Q: What is the target, and where is the site?

A: The target is a response regulator transcription factor from Jatrophihabitans sp., or possibly one domain of it. The site spans helices and neighboring loops, with nonpolar side chains lying among charged ones.

Q: The target sequence is: MTYTERPARLLVVEDDDDIRALFSATLHGAGYRPQVASSGQQALDQAGELVPDLVISDVSMPGLSGLDVCRALKAEPRTAATVVLLISALCTEQDREAGLQAGADDYLTKPIRPAVLVERVRSLLGALA

The starting design, a 75-residue minibinder, is: MPDYRKESLDIIKELIKLIKKEIEEEEDEEEKEFLKELLKLAIRIYEKVQKIDDEEKLEDIFFELEYIRNRFASQ

Structure prediction before any mutation:
């Protein structure tokens, strides 16, 4: 049984403007209202204010990577409970292990079917109950 | 082998029509603003898809567009 008194706070981190907007539209269609960030640094700045329930981040980004973002969120008491889902084109066992060692709660490889993304988000948010 | 460029362009043309119709019918200002931003996105992606060489990116775009289009279809 899950109780929630407020809408889930999602943050989508993706440096490609088009992919970021498409991910946001997909989540909006599923009933979420995510904030978006175009870089790892912007994500950390926004997370400090938003305190997201879930961050969805691409791993490979200029500047701070999704791994860097994940480590920073988990190290900061204010956001240490934030659930992190990493997305990557890199599908090796080593790549997945690196994500999990950075503290990520889940790791998905591209290409991602939108329905899979939505279901994984729902599952991760349901676990927060 | 799917032609993700052609398929994406076809879906985008259909989406633009569907989004414009939804904007006219939507009474919630916040949802209407989202729809207007989605329309701008569809137009922008139409232009960019013609120039993208990365097949993996084209495939990602196609599946996202298909998912979004299906939300509007038959409604």
């Amino acid at each position: 049984m899950t109780y929630t008194e407020r809408p889930a706070r999602l943050l989508v981190v993706e440096d490609d403007d088009d992919i970021r907007a498409l991910f946001s539209a997909t989540l909006h269609g599923a009933g979420y209202r995510p904030q978006v960030a175009s870089s790892g640094q912007q994500a950390l700045d926004q997370a400090g204010e938003l305190v997201p329930d879930l961050v969805i981040s691409d791993v490979s980004m200029p500047g701070l990577s999704g791994l860097d973002v994940c480590r920073a969120l988990k190290a900061e008491p204010r956001t240490a409970a934030t659930v992190v889902l990493l997305i990557s084109a890199l599908c090796t066992e080593q790549d997945r292990e690196a994500g999990l060692q950075a503290g990520a709660d889940d790791y998905l490889t591209k290409p991602i079917r939108p329905a899979v993304l939505v279901e994984r988000v729902r599952s991760l948010l349901g676990a927060l109950a | 082998m799917p032609d993700y460029r052609k398929e994406s362009l076809d879906i985008i043309k259909e989406l633009i029509k569907l989004i414009k119709k939804e904007i006219e019918e939507e009474e919630d200002e916040e949802e209407k603003e989202f729809l207007k931003e989605l329309l701008k996105l569809a137009i922008r992606i139409y232009e960019k898809v013609q120039k993208i060489d990365d097949e993996e990116k084209l495939e990602d775009i196609f599946f996202e567009l298909e998912y979004i289009r299906n939300r509007f279809a038959s409604q």

How should I read the effects of changing it?

A: Every structure and outcome here is a computed prediction, and none has been confirmed by experiment.

Q: What does F63E, in the binder's third helix, do?

A: It is predicted to destabilize the complex. An aromatic ring gives way to a negative charge, but neither this design nor the starting one can be placed reliably on the target, so contacts offer no explanation. The starting design remains the current lead.

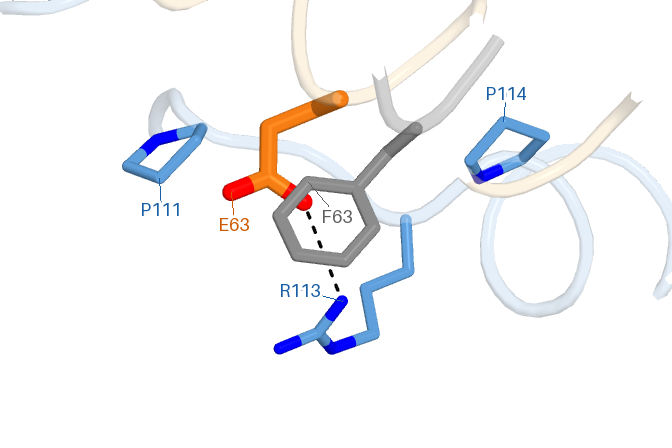
F63E is shown with target P111, R113 and P114, the old side chain in gray, the new one in orange and target residues in blue. These views use one predicted model apiece and draw its polar contacts as dashes; the text follows the consensus of the predictions, so the two can differ.

Q: What about L38H/I68L?

A: This pair is also predicted to destabilize the complex. It puts a polar ring in helix 2 and moves a side-chain branch in helix 3. The binder's placement is still uncertain, leaving the cause open, and neither substitution is kept.

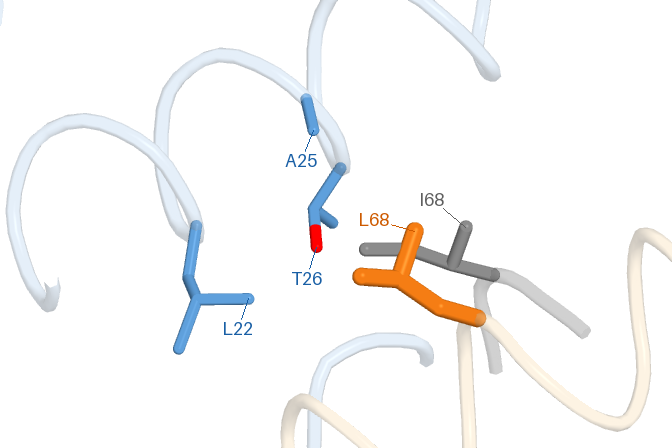
I68L is shown with target L22, A25 and T26.

Q: How does D60K/Y67R fare?

A: The prediction is a less stable complex. Helix 3 trades an acid and an aromatic residue for two positive charges, with no dependable pose to interpret before or after. The current lead stays.

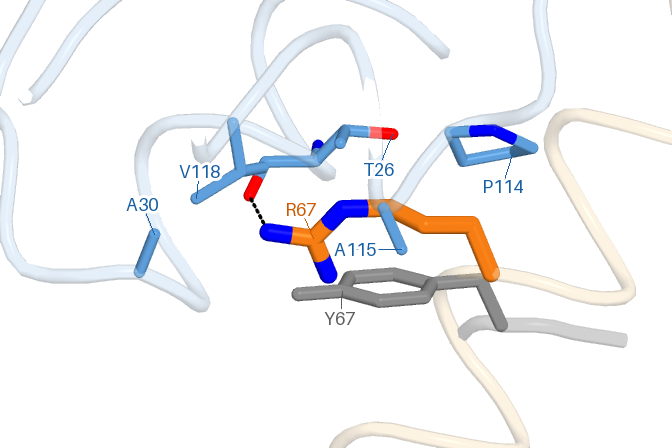
Y67R appears with target T26, A30, P114, A115 and V118.

Q: And E64D/L65M?

A: These substitutions are predicted to destabilize the complex and are dropped. They shorten an acid and replace a branched side chain with a flexible one in helix 3. How the binder docks remains unresolved, so no contact can be blamed.

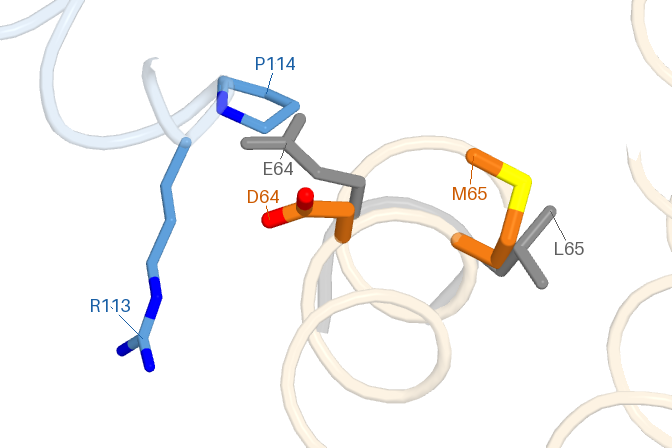
E64D/L65M is shown with target R113 and P114, the old binder laid onto the new pose.

Q: What happens with E31Y/D60M?

A: The pair is predicted to stabilize the complex greatly, and this design becomes the current lead. The binder now takes a well-defined pose, with its M60 in helix 3 resting against target I19, F23, K110 and P111. Binder Y31, in helix 2, makes no consistent contact with the target.

A flexible nonpolar chain plausibly suits this largely hydrophobic patch better than aspartate, whose charge is costly to remove from water. That points toward D60M, although the two substitutions are not separated.

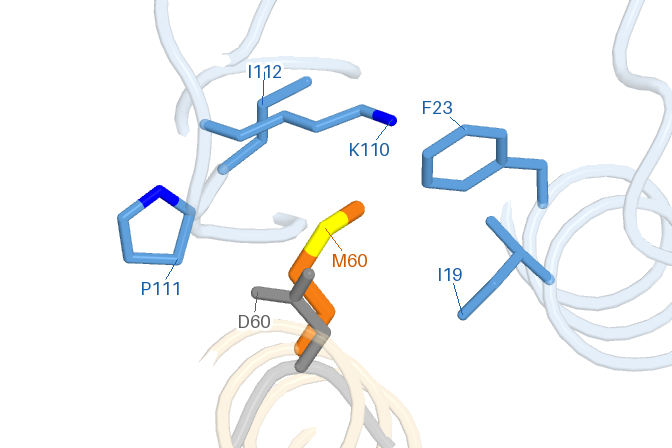
D60M is shown among target I19, F23, K110, P111 and I112.

Q: From there, what does M60H/R71N do?

A: It is predicted to destabilize the complex severely and is set aside. In the current lead, binder M60 covers the patch around target I19 and F23, while binder R71, farther along helix 3, hydrogen-bonds to the backbone of target G29. With a more polar residue at 60 and a shorter one at 71, the pose becomes uncertain. Either change could be responsible.

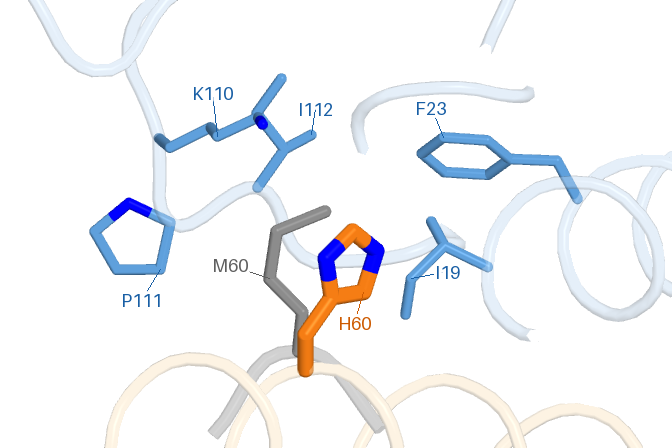
M60H appears with target I19, F23, K110, P111 and I112.

Q: What is the effect of R44G/E64D?

A: The complex is predicted to be less stable, so the current lead holds. Glycine removes the salt bridge from binder R44, in helix 2, to target D18. Binder E64 lies against target L22, F23 and P114 and hydrogen-bonds to T26, whereas the shorter D64 keeps P114 and pairs with target R113.

The binder also shifts. Its E22 gains a hydrogen bond to target H28 and its E26 a salt bridge to target R33, but its F34, L41 and K57 lose target H28, L22 and D16, respectively. The new contacts apparently fail to repay the losses.

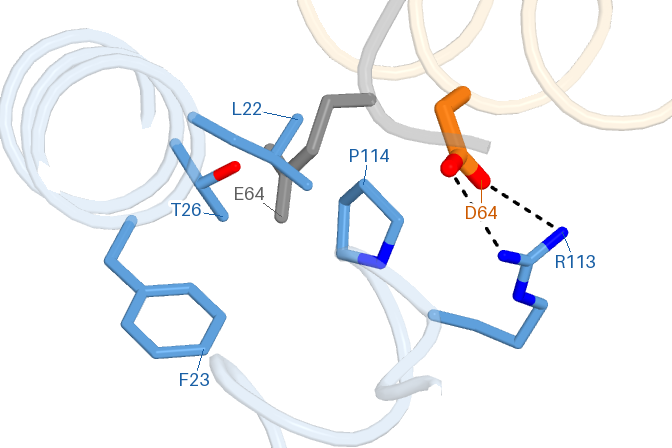
E64D is shown with target L22, F23, T26, R113 and P114.

Q: What about F34I?

A: F34I is predicted to destabilize the complex and is not kept. From helix 2, phenylalanine touches target A25 and H28, while isoleucine reaches only H28. The broad ring probably covers this part of the target's helix better than a smaller, branched chain.

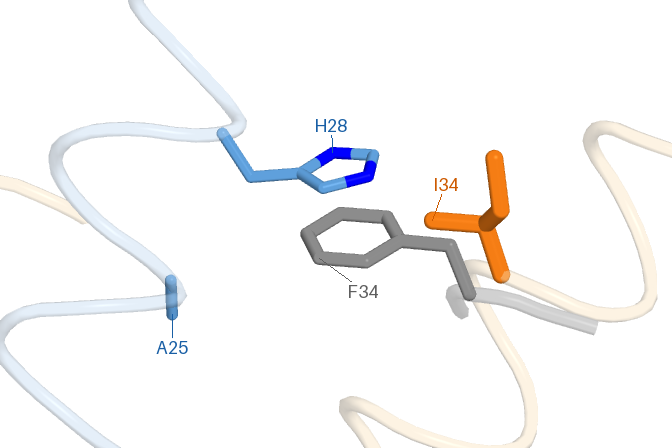
F34I appears beside target A25 and H28.

Q: What does F63E do in the current lead?

A: Here it is predicted to destabilize the complex sharply, so F63 stays. The ring lies across target P111, R113 and P114. Glutamate retains P114 and forms a salt bridge with R113, but loses P111. Aromatic rings pack well against prolines and arginine, and a charge pair competing with water seems a poor replacement.

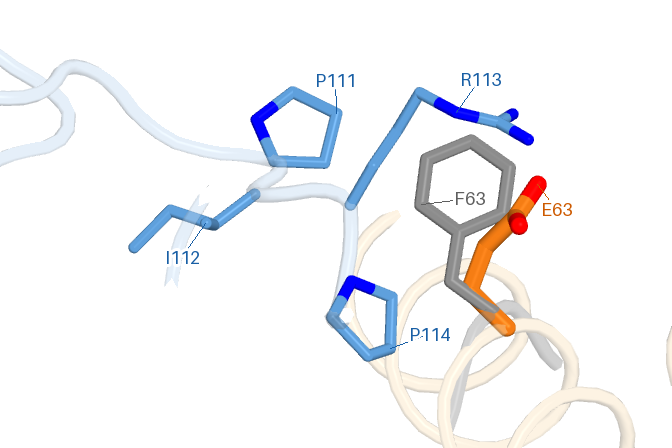
F63E is shown with target P111, I112, R113 and P114.

Q: How does I45Y turn out?

A: A large destabilization is predicted, and the design is dropped. Binder I45, in helix 2, sits against target L22, and with tyrosine there is no longer a reliable pose. The larger ring and its hydroxyl may not fit between the helices, though that is an inference.

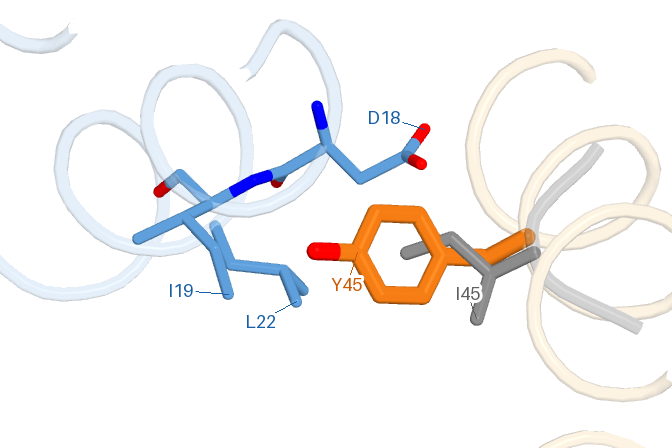
I45Y is shown with target D18, I19 and L22, the variant laid onto the earlier design's pose.

Q: And E64K/R71Y?

A: Together they are predicted to destabilize the complex greatly, leaving the current lead in place. Lysine reverses the charge beside target L22, F23 and T26, and tyrosine replaces the arginine that bonds to the backbone of target G29. The binder's placement becomes uncertain, and the effects of the two substitutions cannot be told apart.

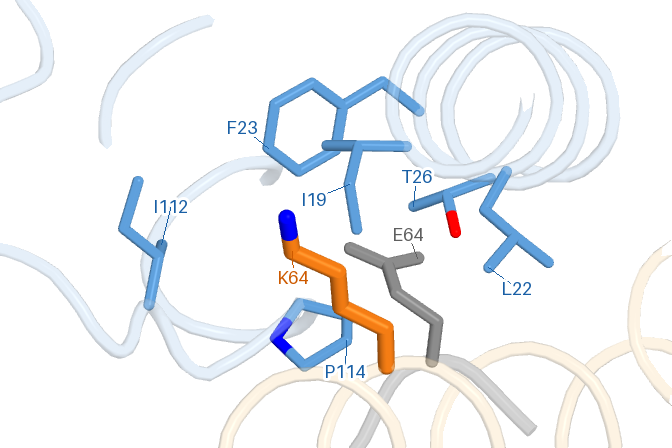
E64K is shown with target I19, L22, F23, T26, I112 and P114, the variant laid onto the earlier design's pose.

Q: What does E64F do?

A: It is predicted to stabilize the complex by a wide margin, and it joins E31Y/D60M in the current lead. Phenylalanine keeps glutamate's contacts with target L22, F23 and P114, packs against T26 in place of the hydrogen bond, and extends to I112 and L117. Binder R44 also gains a hydrogen bond to the backbone of target D17.

The surroundings of binder position 64 are mostly hydrophobic. Filling them with a ring, and no longer placing a charge there, is probably worth much more than the lost bond to target T26.

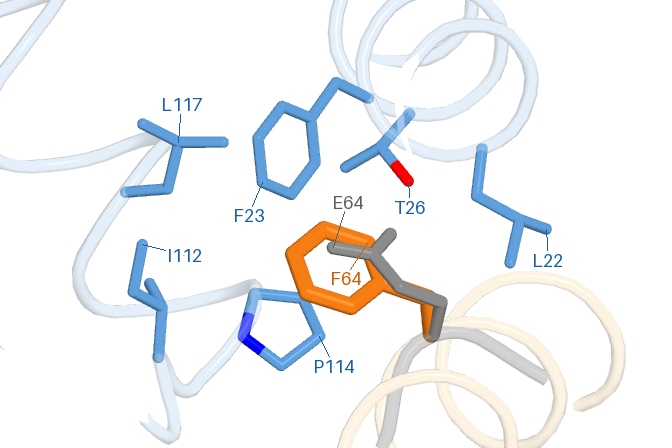
E64F is shown among target L22, F23, T26, I112, P114 and L117.

Q: What about R44F?

A: The complex is predicted to be far less stable, so arginine stays. Binder R44 supplies a salt bridge to target D18 and a hydrogen bond to the backbone of D17, while phenylalanine only grazes those residues. Binder K48 loses its own salt bridge to D18 too. This acidic part of the site appears to call for positive charge and hydrogen-bond donors, both of which phenylalanine lacks.

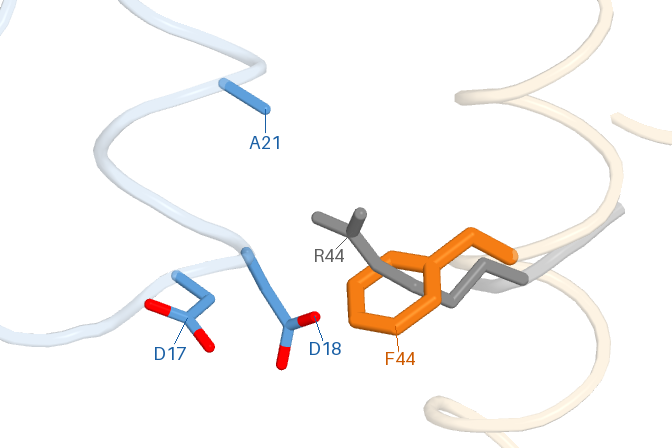
R44F appears with target D17, D18 and A21.

Q: How does E56W fare?

A: It is predicted to destabilize the complex and is not carried forward. At this helix 3 position, both glutamate and tryptophan touch target K110, so the large ring finds no new partner. Elsewhere, binder F64 gains target R113 and binder L65 gains target L22, but binder K57 loses a salt bridge to target D18 and binder F63 leaves target P111. Making room for the bulk may disturb more useful contacts than it creates.

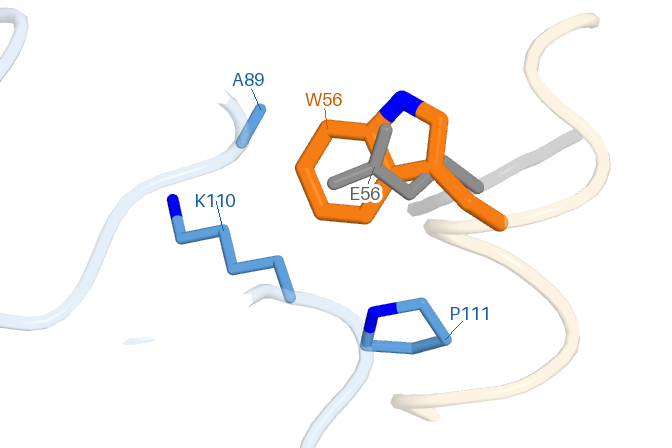
E56W is shown with target A89, K110 and P111.

Q: And Y67F?

A: Predicted stability is essentially unchanged, and the current lead keeps Y67. Either ring, projecting from helix 3, rests on target T26, P114 and A115. Phenylalanine adds target V118, while binder R44 loses its bond to the backbone of target D17. These changes may offset each other, and the hydroxyl appears dispensable.

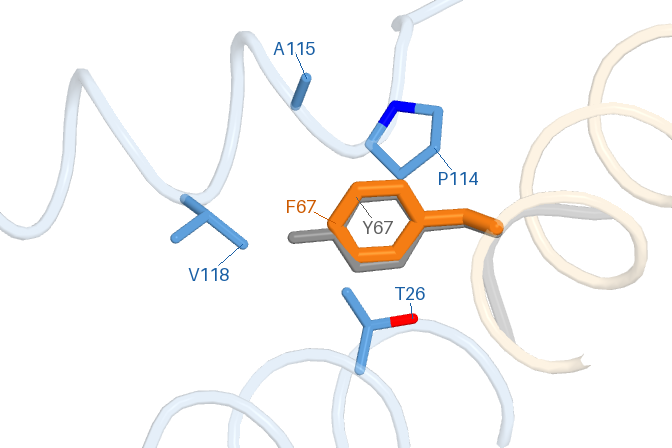
Y67F appears with target T26, P114, A115 and V118.

Q: What happens with E56M/E59Q?

A: The pair is predicted to stabilize the complex, and both substitutions enter the current lead. Where binder E56 touches only target K110, M56 also reaches A89 and P111. Binder position 59, a turn along helix 3, stays against target P111 while losing its charge. In addition, binder K57 gains packing against target D18, and binder M60 against target I112.

Flexible methionine may follow these loops more easily than rigid tryptophan, but the neutral glutamine could contribute as well.

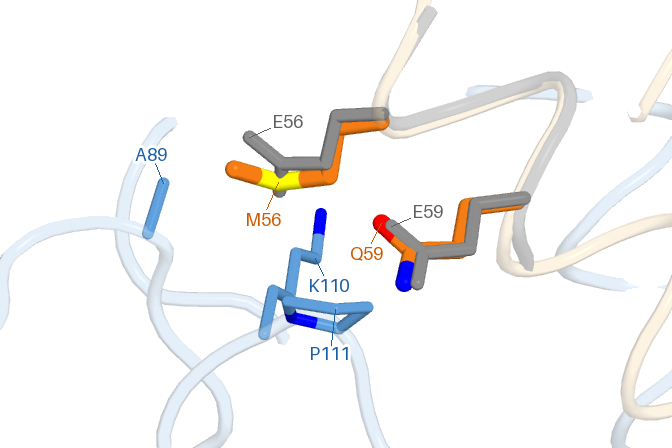
E56M/E59Q is shown with target A89, K110 and P111.

Q: What is the effect of I45L/F64H?

A: Destabilization is predicted, so the current lead stands. Binder L45 touches target D18 and L22, just as I45 does. Binder H64 retains target L22, F23, T26 and P114 and hydrogen-bonds to T26, but no longer reaches I112 or L117. The bond from binder R44 to the backbone of target D17 also disappears. The smaller, more polar ring is the likelier cause, though this design does not isolate it.

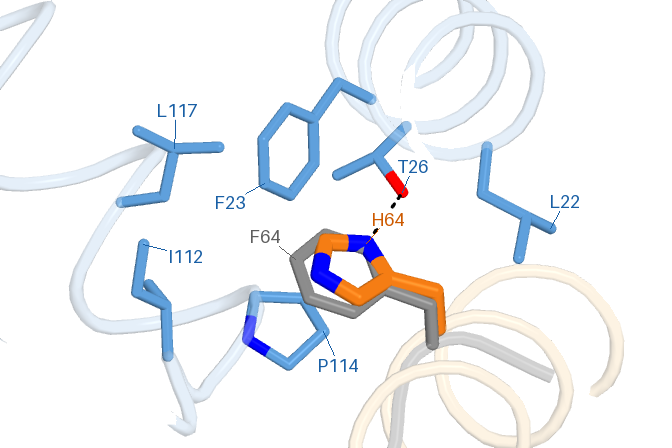
F64H appears among target L22, F23, T26, I112, P114 and L117.

Q: What about E25K/I45L?

A: It is predicted to leave the complex about as stable as before, and is not adopted. Binder position 25, in helix 1, has no lasting target contact with either charge, and leucine at 45 preserves the contacts with target D18 and L22. Leucine therefore seems tolerated, which strengthens the suspicion that F64H is the costly substitution in the previous design.

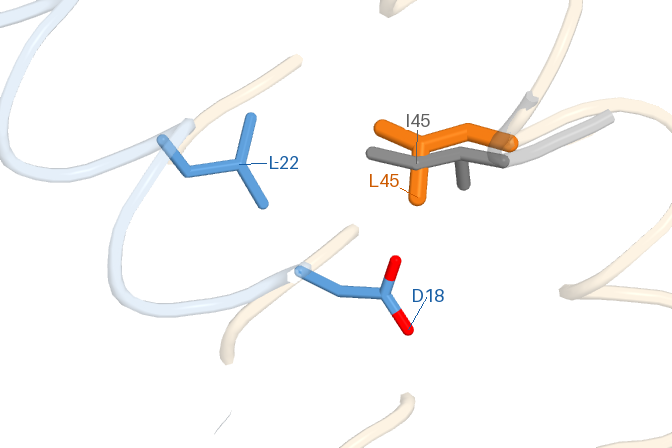
I45L is shown beside target D18 and L22.

Q: How does M60L turn out?

A: M60L is predicted to destabilize the complex, so methionine stays. Leucine still meets target I19, K110 and P111 but loses F23 and I112, and binder K57 loses its packing against target D18. Both side chains are hydrophobic, which suggests that methionine's longer, unbranched reach matters here.

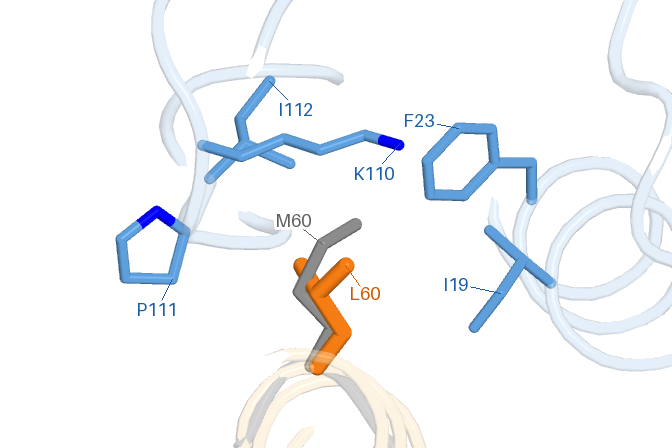
M60L appears with target I19, F23, K110, P111 and I112.

Q: Which design is best overall?

A: The one carrying E31Y/E56M/E59Q/D60M/E64F, which is predicted to form a far more stable complex than the starting design, with a confidently modelled interface. Its sequence is: MPDYRKESLDIIKELIKLIKKEIEEEEDEEYKEFLKELLKLAIRIYEKVQKIDDEMKLQMIFFFLEYIRNRFASQ

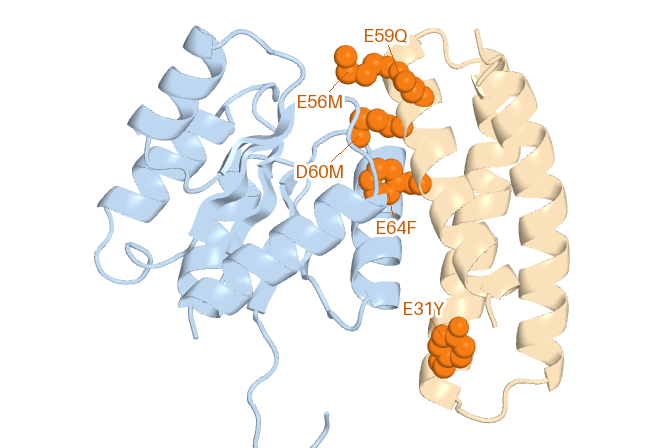
The whole final complex is shown with the target in pale blue, the binder in pale orange and the side chains that differ from the start as orange spheres.

Q: What does this target want from a binder?

A: The predictions favor a hydrophobic face on binder helix 3. At its center, a long, flexible M60 reaches target F23 and I112, F64 spans from target L22 to L117, and an aromatic F63 covers target P111 and P114. Tyrosine or phenylalanine serves at binder position 67, and the uncharged pair M56 and Q59 is favored against the target's loops. Binder R71 adds a hydrogen bond to the backbone of target G29, though its separate worth is unknown.

On binder helix 2, the predictions favor a broad ring at 34 and isoleucine or leucine at 45, which joins binder L41, I61 and L65 around target L22. The acidic edge of the site is met by positive charge, with binder R44, K48 and K57 pairing with target D18, and K57 also with target D16.

They argue against charged or polar residues in the hydrophobic center, even ones that gain a salt bridge or hydrogen bond. They also disfavor leucine at binder position 60, tyrosine at 45, tryptophan at 56, and trading the arginine at 44 for a nonpolar ring.